A nanobody against a fungal glutathione peroxidase

The surface covered by this nanobody was a small patch on a glutathione peroxidase from Agaricomycetes, where a loop bearing a phenylalanine ran into a helix displaying proline, tyrosine and lysine. All structures and outcomes here came from computation, and no binding was measured.

Target sequence: MAAKDLVESAIQENKVTVFSKSFCPYCKAAKSLFATNFPDVKLTVYELDQRDDGGDIQSYLAEKTGQRTVPNIFINQKHIGGNDSVQALHKKGELATLVA

Starting binder: QVQLVETGGGLVQPGGSLRLSCAASGFILSDHDMGWARQVPGKGLEWVSYILKTGFIDYQDSVKGRFTISRDNAKSTVYLQMNSLKPEDTAVYYCATLSPSFDEPFGMDSWGQGTQVTVSS

Modelled complex:
């Protein structure tokens, strides 16, 4: 499966999609925010460091969004950004609205 | 310019404790995400702990429960308290700033000169 098809299907089929690296503290911080504050919201997580196609996925995400960094987060098919983006939205109360 | 100076290393017996200090200058510590890495003889560089400016803290599995990272922003200092030390903890320990791009090994981009920790009976 080509990286484009995998990414587009994941985003289309899931409410929250997180492209992540398992050792990255920013990725862990974002996942923790969701787990703590929205435990009933399903996160679909792709750990790019644990996949043979991880580099291809990351390259496609950079082409699609302009963001090469992780975490790379999508909610309701919209590109949200990284950890700083979801933390900021949560602080403003807007993340709850997005995941509702 | 960013400068990081590690102190507090030394020789210690297994089961002992050490507290490492990382004195930071040339930037405001509270604005930066920080971490510790170590260069293990014969094995290479590995991350040890992260402390983000938001308060998020993480540890490598092999040191969880034994090591504690902290920071004192007023003193511009990051600490690593190391308890229950083992021979495999022997390494040169480095303090570092984290890169927002997280592209460098373990996301670290500005490094100190390191301090030697030797755990030997």
């Amino acid at each position: 499966m080509a990286a484009k098809d995998l990414v587009e299907s994941a985003i289309q089929e899931n409410k929250v999609t997180v492209f992540s690296k398992s050792f990255c503290p920013y990725c862990k911080a974002a996942k923790s925010l969701f787990a703590t504050n929205f435990p009933d919201v399903k996160l679909t997580v792709y750990e790019l460091d644990q996949r043979d196609d991880g580099g291809d996925i990351q390259s496609y995400l950079a082409e699609k969004t302009g963001q090469r960094t992780v975490p790379n987060i999508f909610i309701n098919q919209k590109h949200i950004g990284g950890n700083d983006s979801v933390q900021a939205l949560h602080k403003k109360g807007e993340l709850a609205t997005l995941v509702a | 310019q960013v400068q990081l100076v590690e102190t507090g290393g030394g020789l210690v017996q297994p089961g002992g404790s050490l507290r490492l200090s990382c004195a930071a200058s040339g930037f405001i510590l509270s604005d930066h995400d920080m971490g510790w890495a170590r260069q293990v003889p014969g094995k290479g560089l590995e991350w040890v702990s992260y402390i983000l400016k938001t308060g998020f803290i993480d540890y490598q599995d092999s040191v969880k429960g034994r090591f504690t990272i902290s920071r004192d922003n007023a003193k511009s200092t990051v600490y690593l308290q190391m308890n229950s030390l083992k021979p495999e903890d022997t390494a040169v320990y480095y303090c570092a700033t984290l890169s927002p791009s997280f592209d460098e090994p373990f996301g670290m981009d500005s490094w100190g000169q390191g301090t030697q920790v030797t755990v030997s009976s």

Residues were numbered sequentially along each chain, without an antibody scheme. At the start, the binder's CDR2 lay over target Pro25, Tyr26, Lys28 and Ala29, while CDR1 reached Tyr26 and CDR3 covered Phe23 through Tyr26. Each mutant was built on the incumbent, the best design up to that point, and compared with it.

The first mutant, Y50R/L52V, altered two CDR2 residues that rested on target Pro25, with Leu52 also meeting Tyr26. It was predicted to engage the target less tightly than the starting design, and could not be placed reliably. A charge beside the proline or a shortened leucine could each have disturbed this hydrophobic contact.

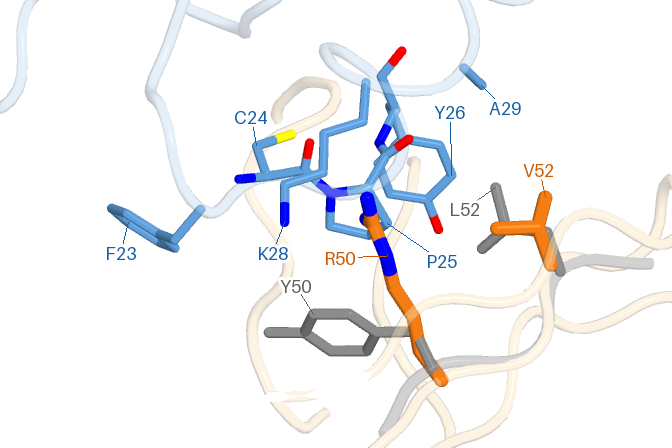
Y50R/L52V laid onto the earlier pose near target Pro25 and Tyr26, with old side chains gray, new ones orange and target residues blue. Each close-up shows one of several predicted models, with close polar atoms joined by dashes; the text goes by what most predictions agree on, which may be fewer bonds.

D58F/F102S replaced CDR2's Asp58, salt-bridged to target Lys28, and CDR3's Phe102, which covered target Phe23 through Tyr26. Introducing the pair raised predicted binding, making this the incumbent. Phe58 lay against Lys28 and Ala29, while Ser102 had no lasting contact. Binder Trp47 and Tyr50 now reached Lys28, and Tyr50 hydrogen-bonded to the backbone of target Phe23, although Leu52 left Pro25 and Phe56 left both Pro25 and Lys28. A lysine's hydrocarbon stem suits aromatic neighbors, which may have outweighed the lost salt bridge.

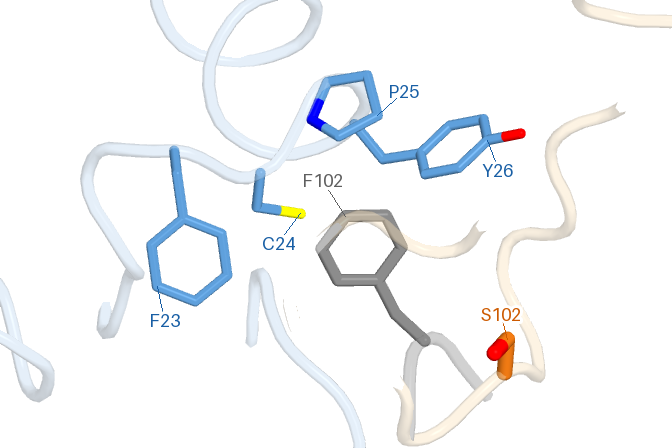
F102S beside target Phe23, Cys24, Pro25 and Tyr26.

D33R/Y50W changed CDR1's Asp33, hydrogen-bonded to target Tyr26, along with Tyr50 and its new backbone bond. This form gripped the target far less tightly in the prediction, and its position was uncertain. Both replacements were bulkier and altered a hydrogen-bonding group, so either might have been responsible.

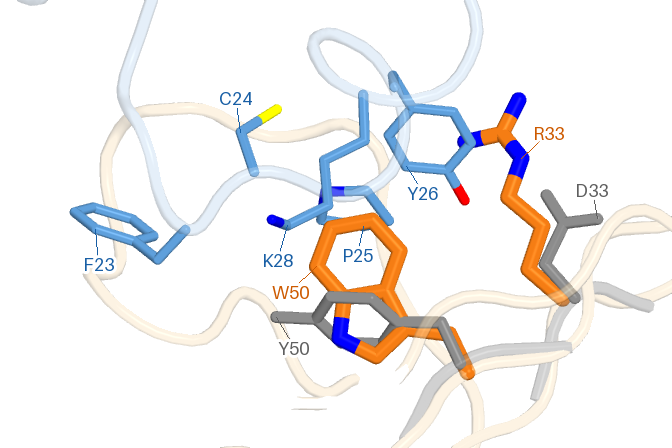
D33R/Y50W laid onto the earlier pose near target Phe23, Tyr26 and Lys28.

D33K/L98Y altered the same aspartate and Leu98, a CDR3 residue touching target Pro25. The binder bearing them was expected to engage much more weakly than the incumbent. No dependable arrangement emerged. Lysine cannot accept a hydrogen bond as aspartate does, and tyrosine may have crowded the proline.

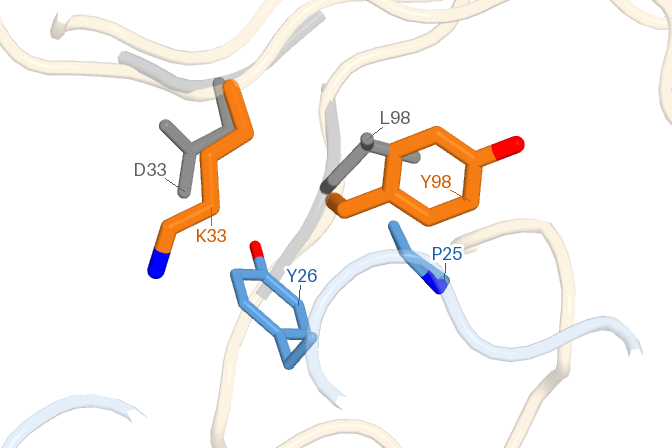
D33K/L98Y laid onto the earlier pose by target Pro25 and Tyr26.

H32Y/F58D changed CDR1's His32, which had no regular partner, and Phe58, which covered target Lys28 and Ala29. Introducing them lowered predicted binding. Tyr32 stayed out of contact, Asp58 recovered the salt bridge, and binder Phe56 gained Lys28 but lost target Gln87. The ion pair seemed a poor exchange for the ring, though an effect of Tyr32 could not be excluded.

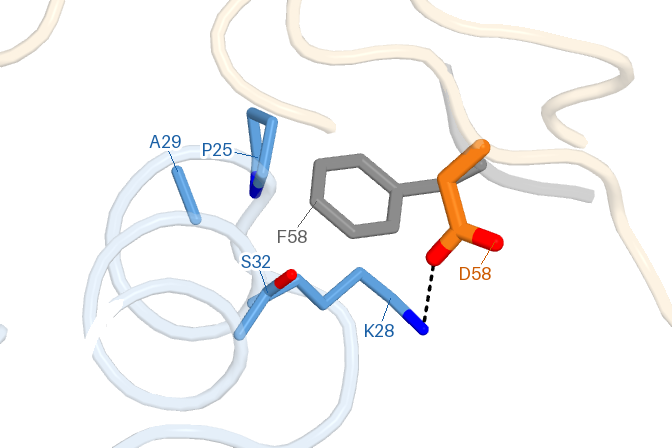
F58D near target Pro25, Lys28, Ala29 and Ser32.

P105K replaced a CDR3 proline that only grazed target Phe23. This form had a tighter modelled grip and became the incumbent. Lys105 found no consistent partner, so the contacts did not explain the gain. Removing proline may have relaxed the loop.

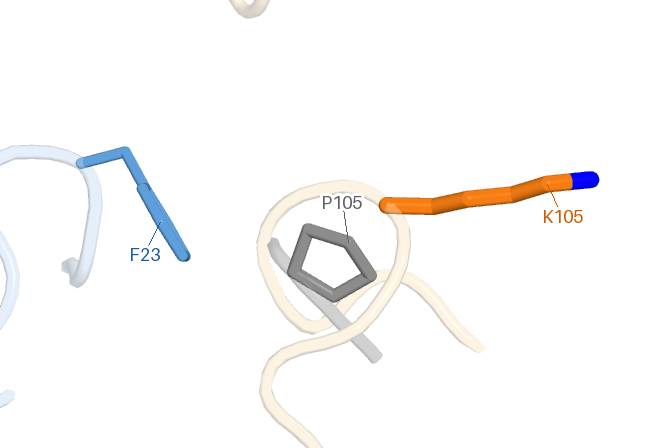
P105K near target Phe23.

F58D/S102F restored two starting residues, replacing the ring against target Lys28 and Ala29 and a serine without lasting contacts. The mutant was predicted to engage far less tightly than the incumbent. Asp58 paired with Lys28, binder Phe56 returned to that lysine, and Phe102 again covered Phe23 through Tyr26. However, binder Trp47 and Tyr50 left Lys28, and Tyr50 lost its backbone bond, suggesting that the two sets of contacts competed.

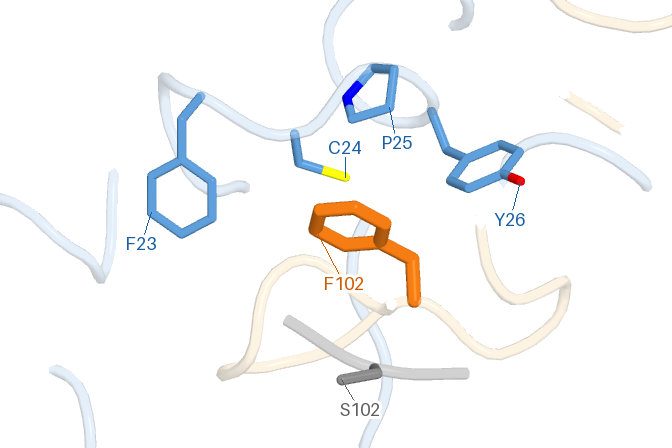
S102F beside target Phe23, Cys24, Pro25 and Tyr26.

F58D was then tested alone, removing the same ring from target Lys28 and Ala29. It sharply lowered computed binding. The salt bridge formed, and binder Phe56 again traded target Gln87 for Lys28. This isolated the value of Phe58, probably because covering nonpolar surface was worth more than an ion pair competing with water. Tyr50 kept its backbone bond here, implicating Phe102 in that bond's earlier loss.

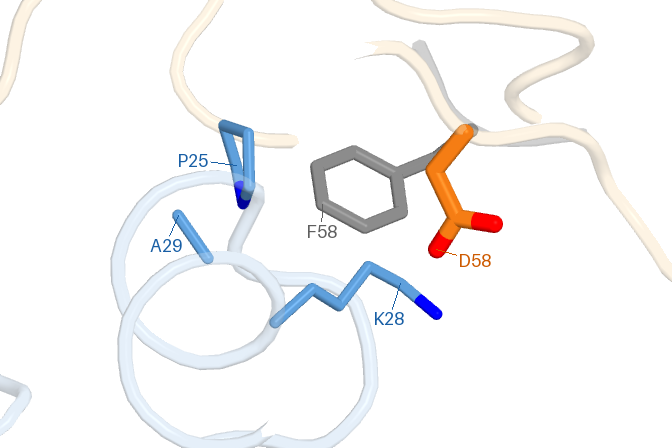
F58D beside target Pro25, Lys28 and Ala29.

Y50K/F106V replaced Tyr50, which touched target Phe23, Pro25 and Lys28, and CDR3's Phe106, which leaned on Phe23. The predicted grip was much weaker, with no trustworthy placement. Losing either ring could have mattered, as could setting a positive charge near Lys28.

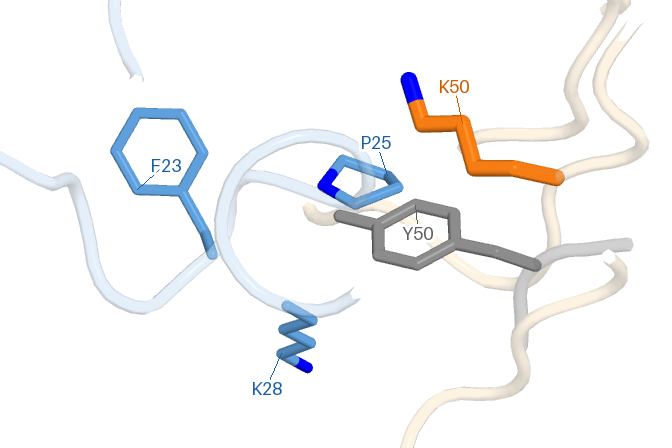
Y50K near target Phe23, Pro25 and Lys28.

I28T/D109E changed the binder's Ile28 in CDR1 and Asp109 in CDR3, neither in sustained contact with the target. The binder bearing them was predicted to engage more tightly and became the incumbent. Neither new residue made a lasting contact, leaving the improvement unexplained and the credit undivided.

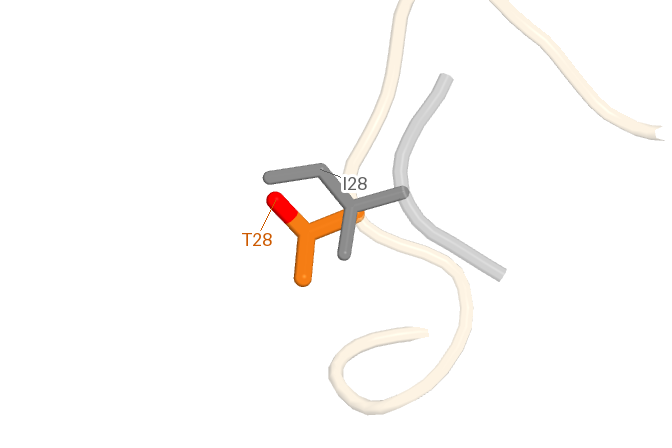
I28T, with no target residue close enough to be drawn.

D33A/L52Y altered two binder residues that met target Tyr26, Asp33 through a hydrogen bond and Leu52 through nonpolar contact. Introducing them greatly lowered expected binding and left the orientation unresolved. Alanine could not supply the bond, and tyrosine may have been too large for the leucine's space.

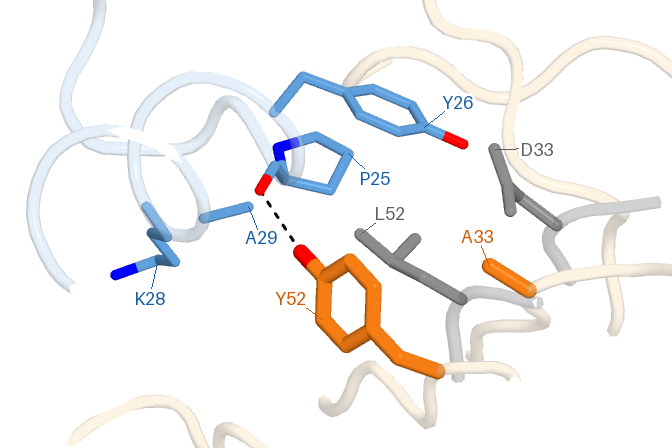
D33A/L52Y near target Pro25, Tyr26, Lys28 and Ala29.

Y50V singled out the CDR2 tyrosine that spanned target Pro25, Lys28 and the Phe23 backbone. This form gripped far less tightly in the model. Val50 retained only Pro25, and binder Phe56 lost target Gln87. Hydrophobicity alone appeared insufficient at a position where tyrosine offered both reach and a hydroxyl.

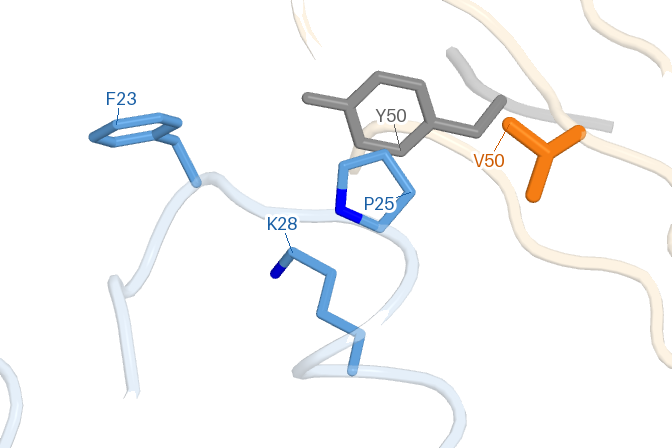
Y50V near target Phe23, Pro25 and Lys28.

S99N/S102N changed two CDR3 serines, the first brushing target Tyr26 and the second lacking a stable partner. The mutant was computed to engage less tightly than the incumbent. The asparagines reproduced that sparse pattern, so the contacts offered no reason for the decline.

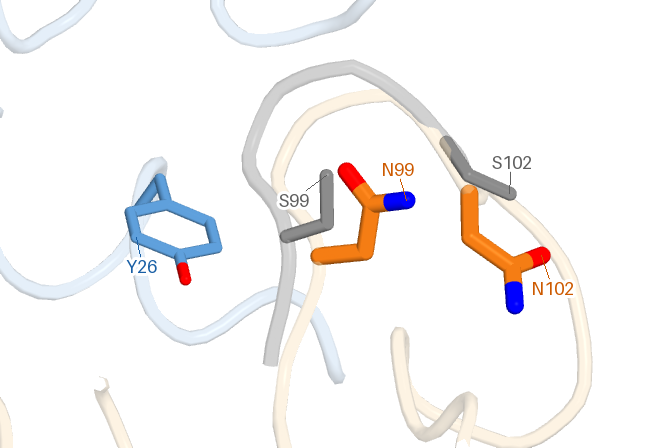
S99N/S102N near target Tyr26.

L52V/F58E altered CDR2 where Leu52 met target Tyr26 and Phe58 met Lys28 and Ala29. Introducing them cut predicted binding heavily, and the binder could not be positioned with confidence. The loss was consistent with the cost of an acid at position 58, though the shorter valine may have contributed.

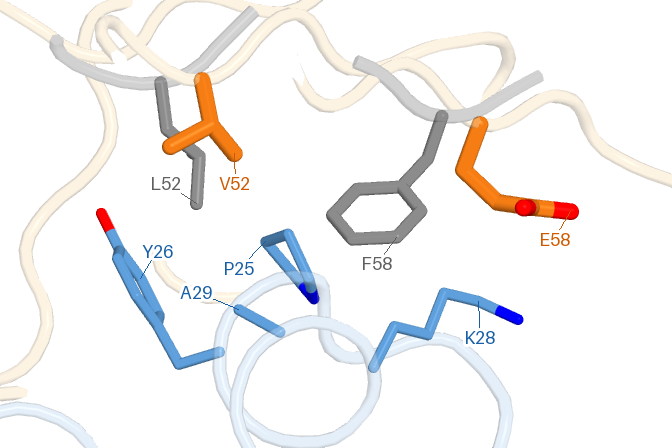
L52V/F58E near target Pro25, Tyr26, Lys28 and Ala29.

L52I exchanged the leucine against target Tyr26 for its isomer. This form had a weaker predicted grip. Ile52 only skimmed Pro25 and Tyr26, and binder Phe56 lost target Gln87. Since size and hydrophobicity were preserved, branching nearer the backbone probably spoiled the fit.

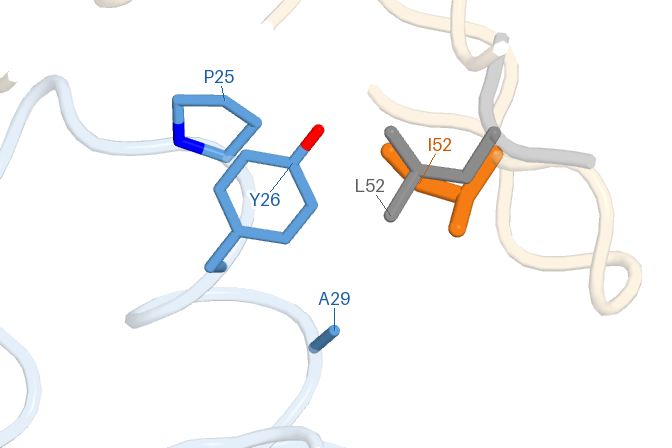
L52I near target Pro25, Tyr26 and Ala29.

L98M/F106I changed the CDR3 residues covering target Pro25 and Tyr26 (Leu98) and Phe23 (Phe106). The binder bearing them was expected to engage much less tightly, and no credible complex resulted. Both replacements were nonpolar, suggesting that shape mattered at one or both positions.

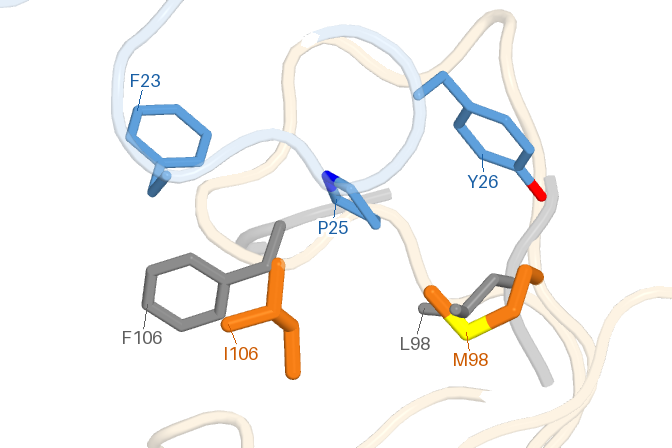
L98M/F106I near target Phe23, Pro25 and Tyr26.

D33K/Y50F altered the binder residues hydrogen-bonded to target Tyr26 and the Phe23 backbone. Introducing them steeply lowered modelled binding, with no reliable placement. Phenylalanine kept the ring but lacked the hydroxyl. The accompanying charge reversal at position 33 meant that the hydroxyl's own worth stayed unknown.

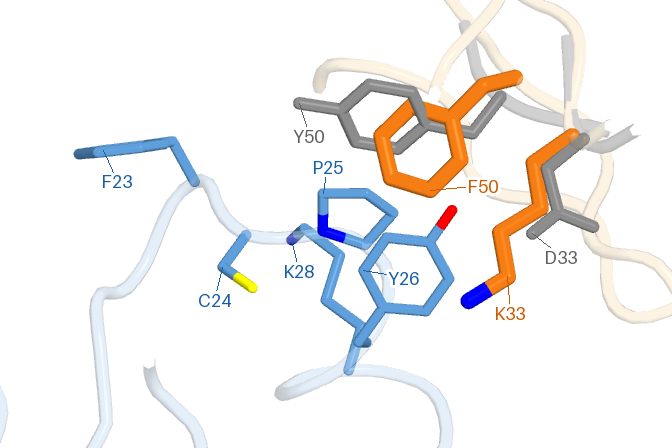
D33K/Y50F laid onto the earlier pose near target Phe23, Pro25 and Tyr26.

P100I/F106M replaced CDR3's Pro100, against target Tyr26, and Phe106, against target Phe23. This form was predicted to grip far less tightly. Both new residues kept the same partners, so contacts alone did not account for the drop. Losing the proline's rigidity or the aromatic pairing was a possible cause.

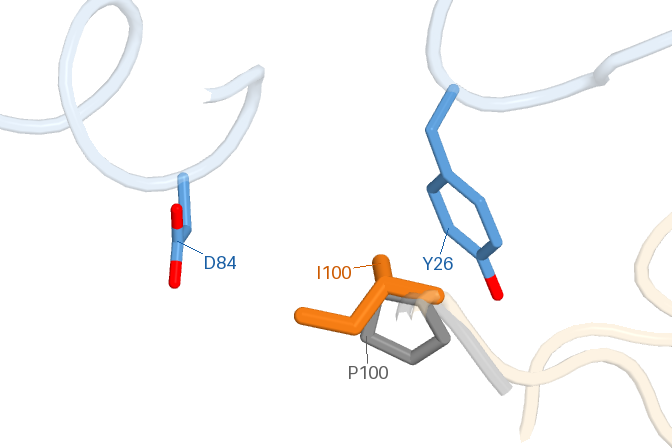
P100I near target Tyr26 and Asp84.

Y50W/S99W put tryptophans in place of Tyr50, which met target Phe23, Pro25 and Lys28, and Ser99, at the edge of Tyr26. The mutant was predicted to engage much more weakly than the incumbent, and its placement was uncertain. Either large ring might have crowded the interface.

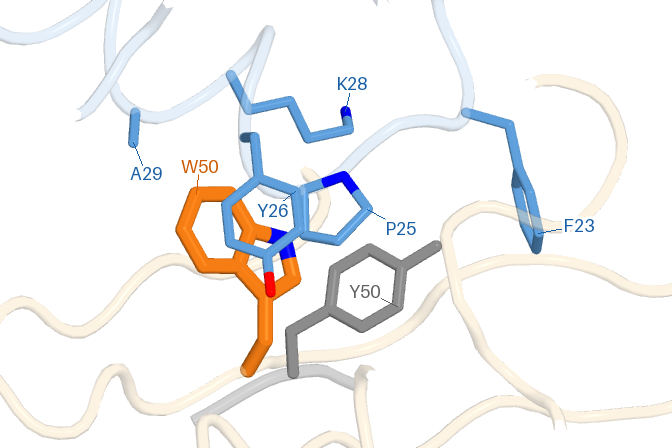
Y50W near target Phe23, Pro25, Tyr26 and Lys28.

The best design overall carried I28T/D58F/F102S/P105K/D109E. Its predicted binding was far better than that of the start, and its modelled interface was moderately confident.

Final binder: QVQLVETGGGLVQPGGSLRLSCAASGFTLSDHDMGWARQVPGKGLEWVSYILKTGFIFYQDSVKGRFTISRDNAKSTVYLQMNSLKPEDTAVYYCATLSPSSDEKFGMESWGQGTQVTVSS

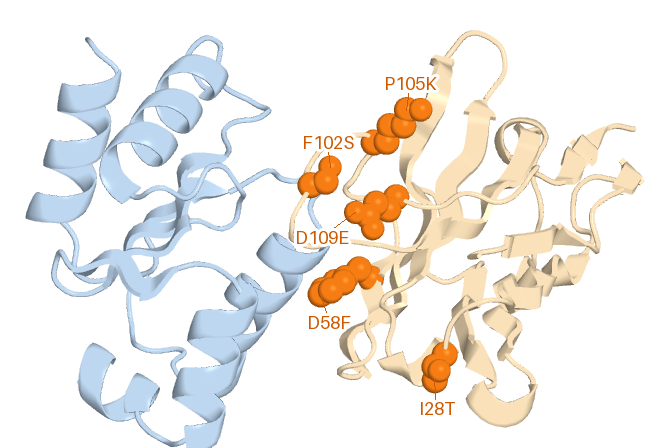
The final complex, with the target pale blue, the binder pale orange and side chains differing from the start as orange spheres.

The predictions favored aromatic and aliphatic cover over the target's Phe23 to Ala29 stretch, secured by a few polar bonds. Target Lys28 was flanked by binder Trp47, Tyr50 and Phe58. Single changes supported phenylalanine over aspartate at 58, tyrosine over valine at 50, and leucine over isoleucine at 52, beside target Tyr26. They also favored lysine over proline at 105, despite its lack of contact.

Binder Asp33 supplied a hydrogen bond to Tyr26, Leu98 and Pro100 added nonpolar cover there, and Phe106 met target Phe23. Every mutant altering these fared much worse in the predictions, though always with a second change present. At the rim, binder Phe56 reached target Ala29, Ser32 and Gln87, while Asp103 formed a salt bridge with target Lys21 and a hydrogen bond with Gln58. Neither was varied.

On balance, the predictions favored keeping these side chains, with a small residue at 102, and avoiding an acid at 58, a positive charge at 33 or 50, and added bulk around target Pro25 and Tyr26.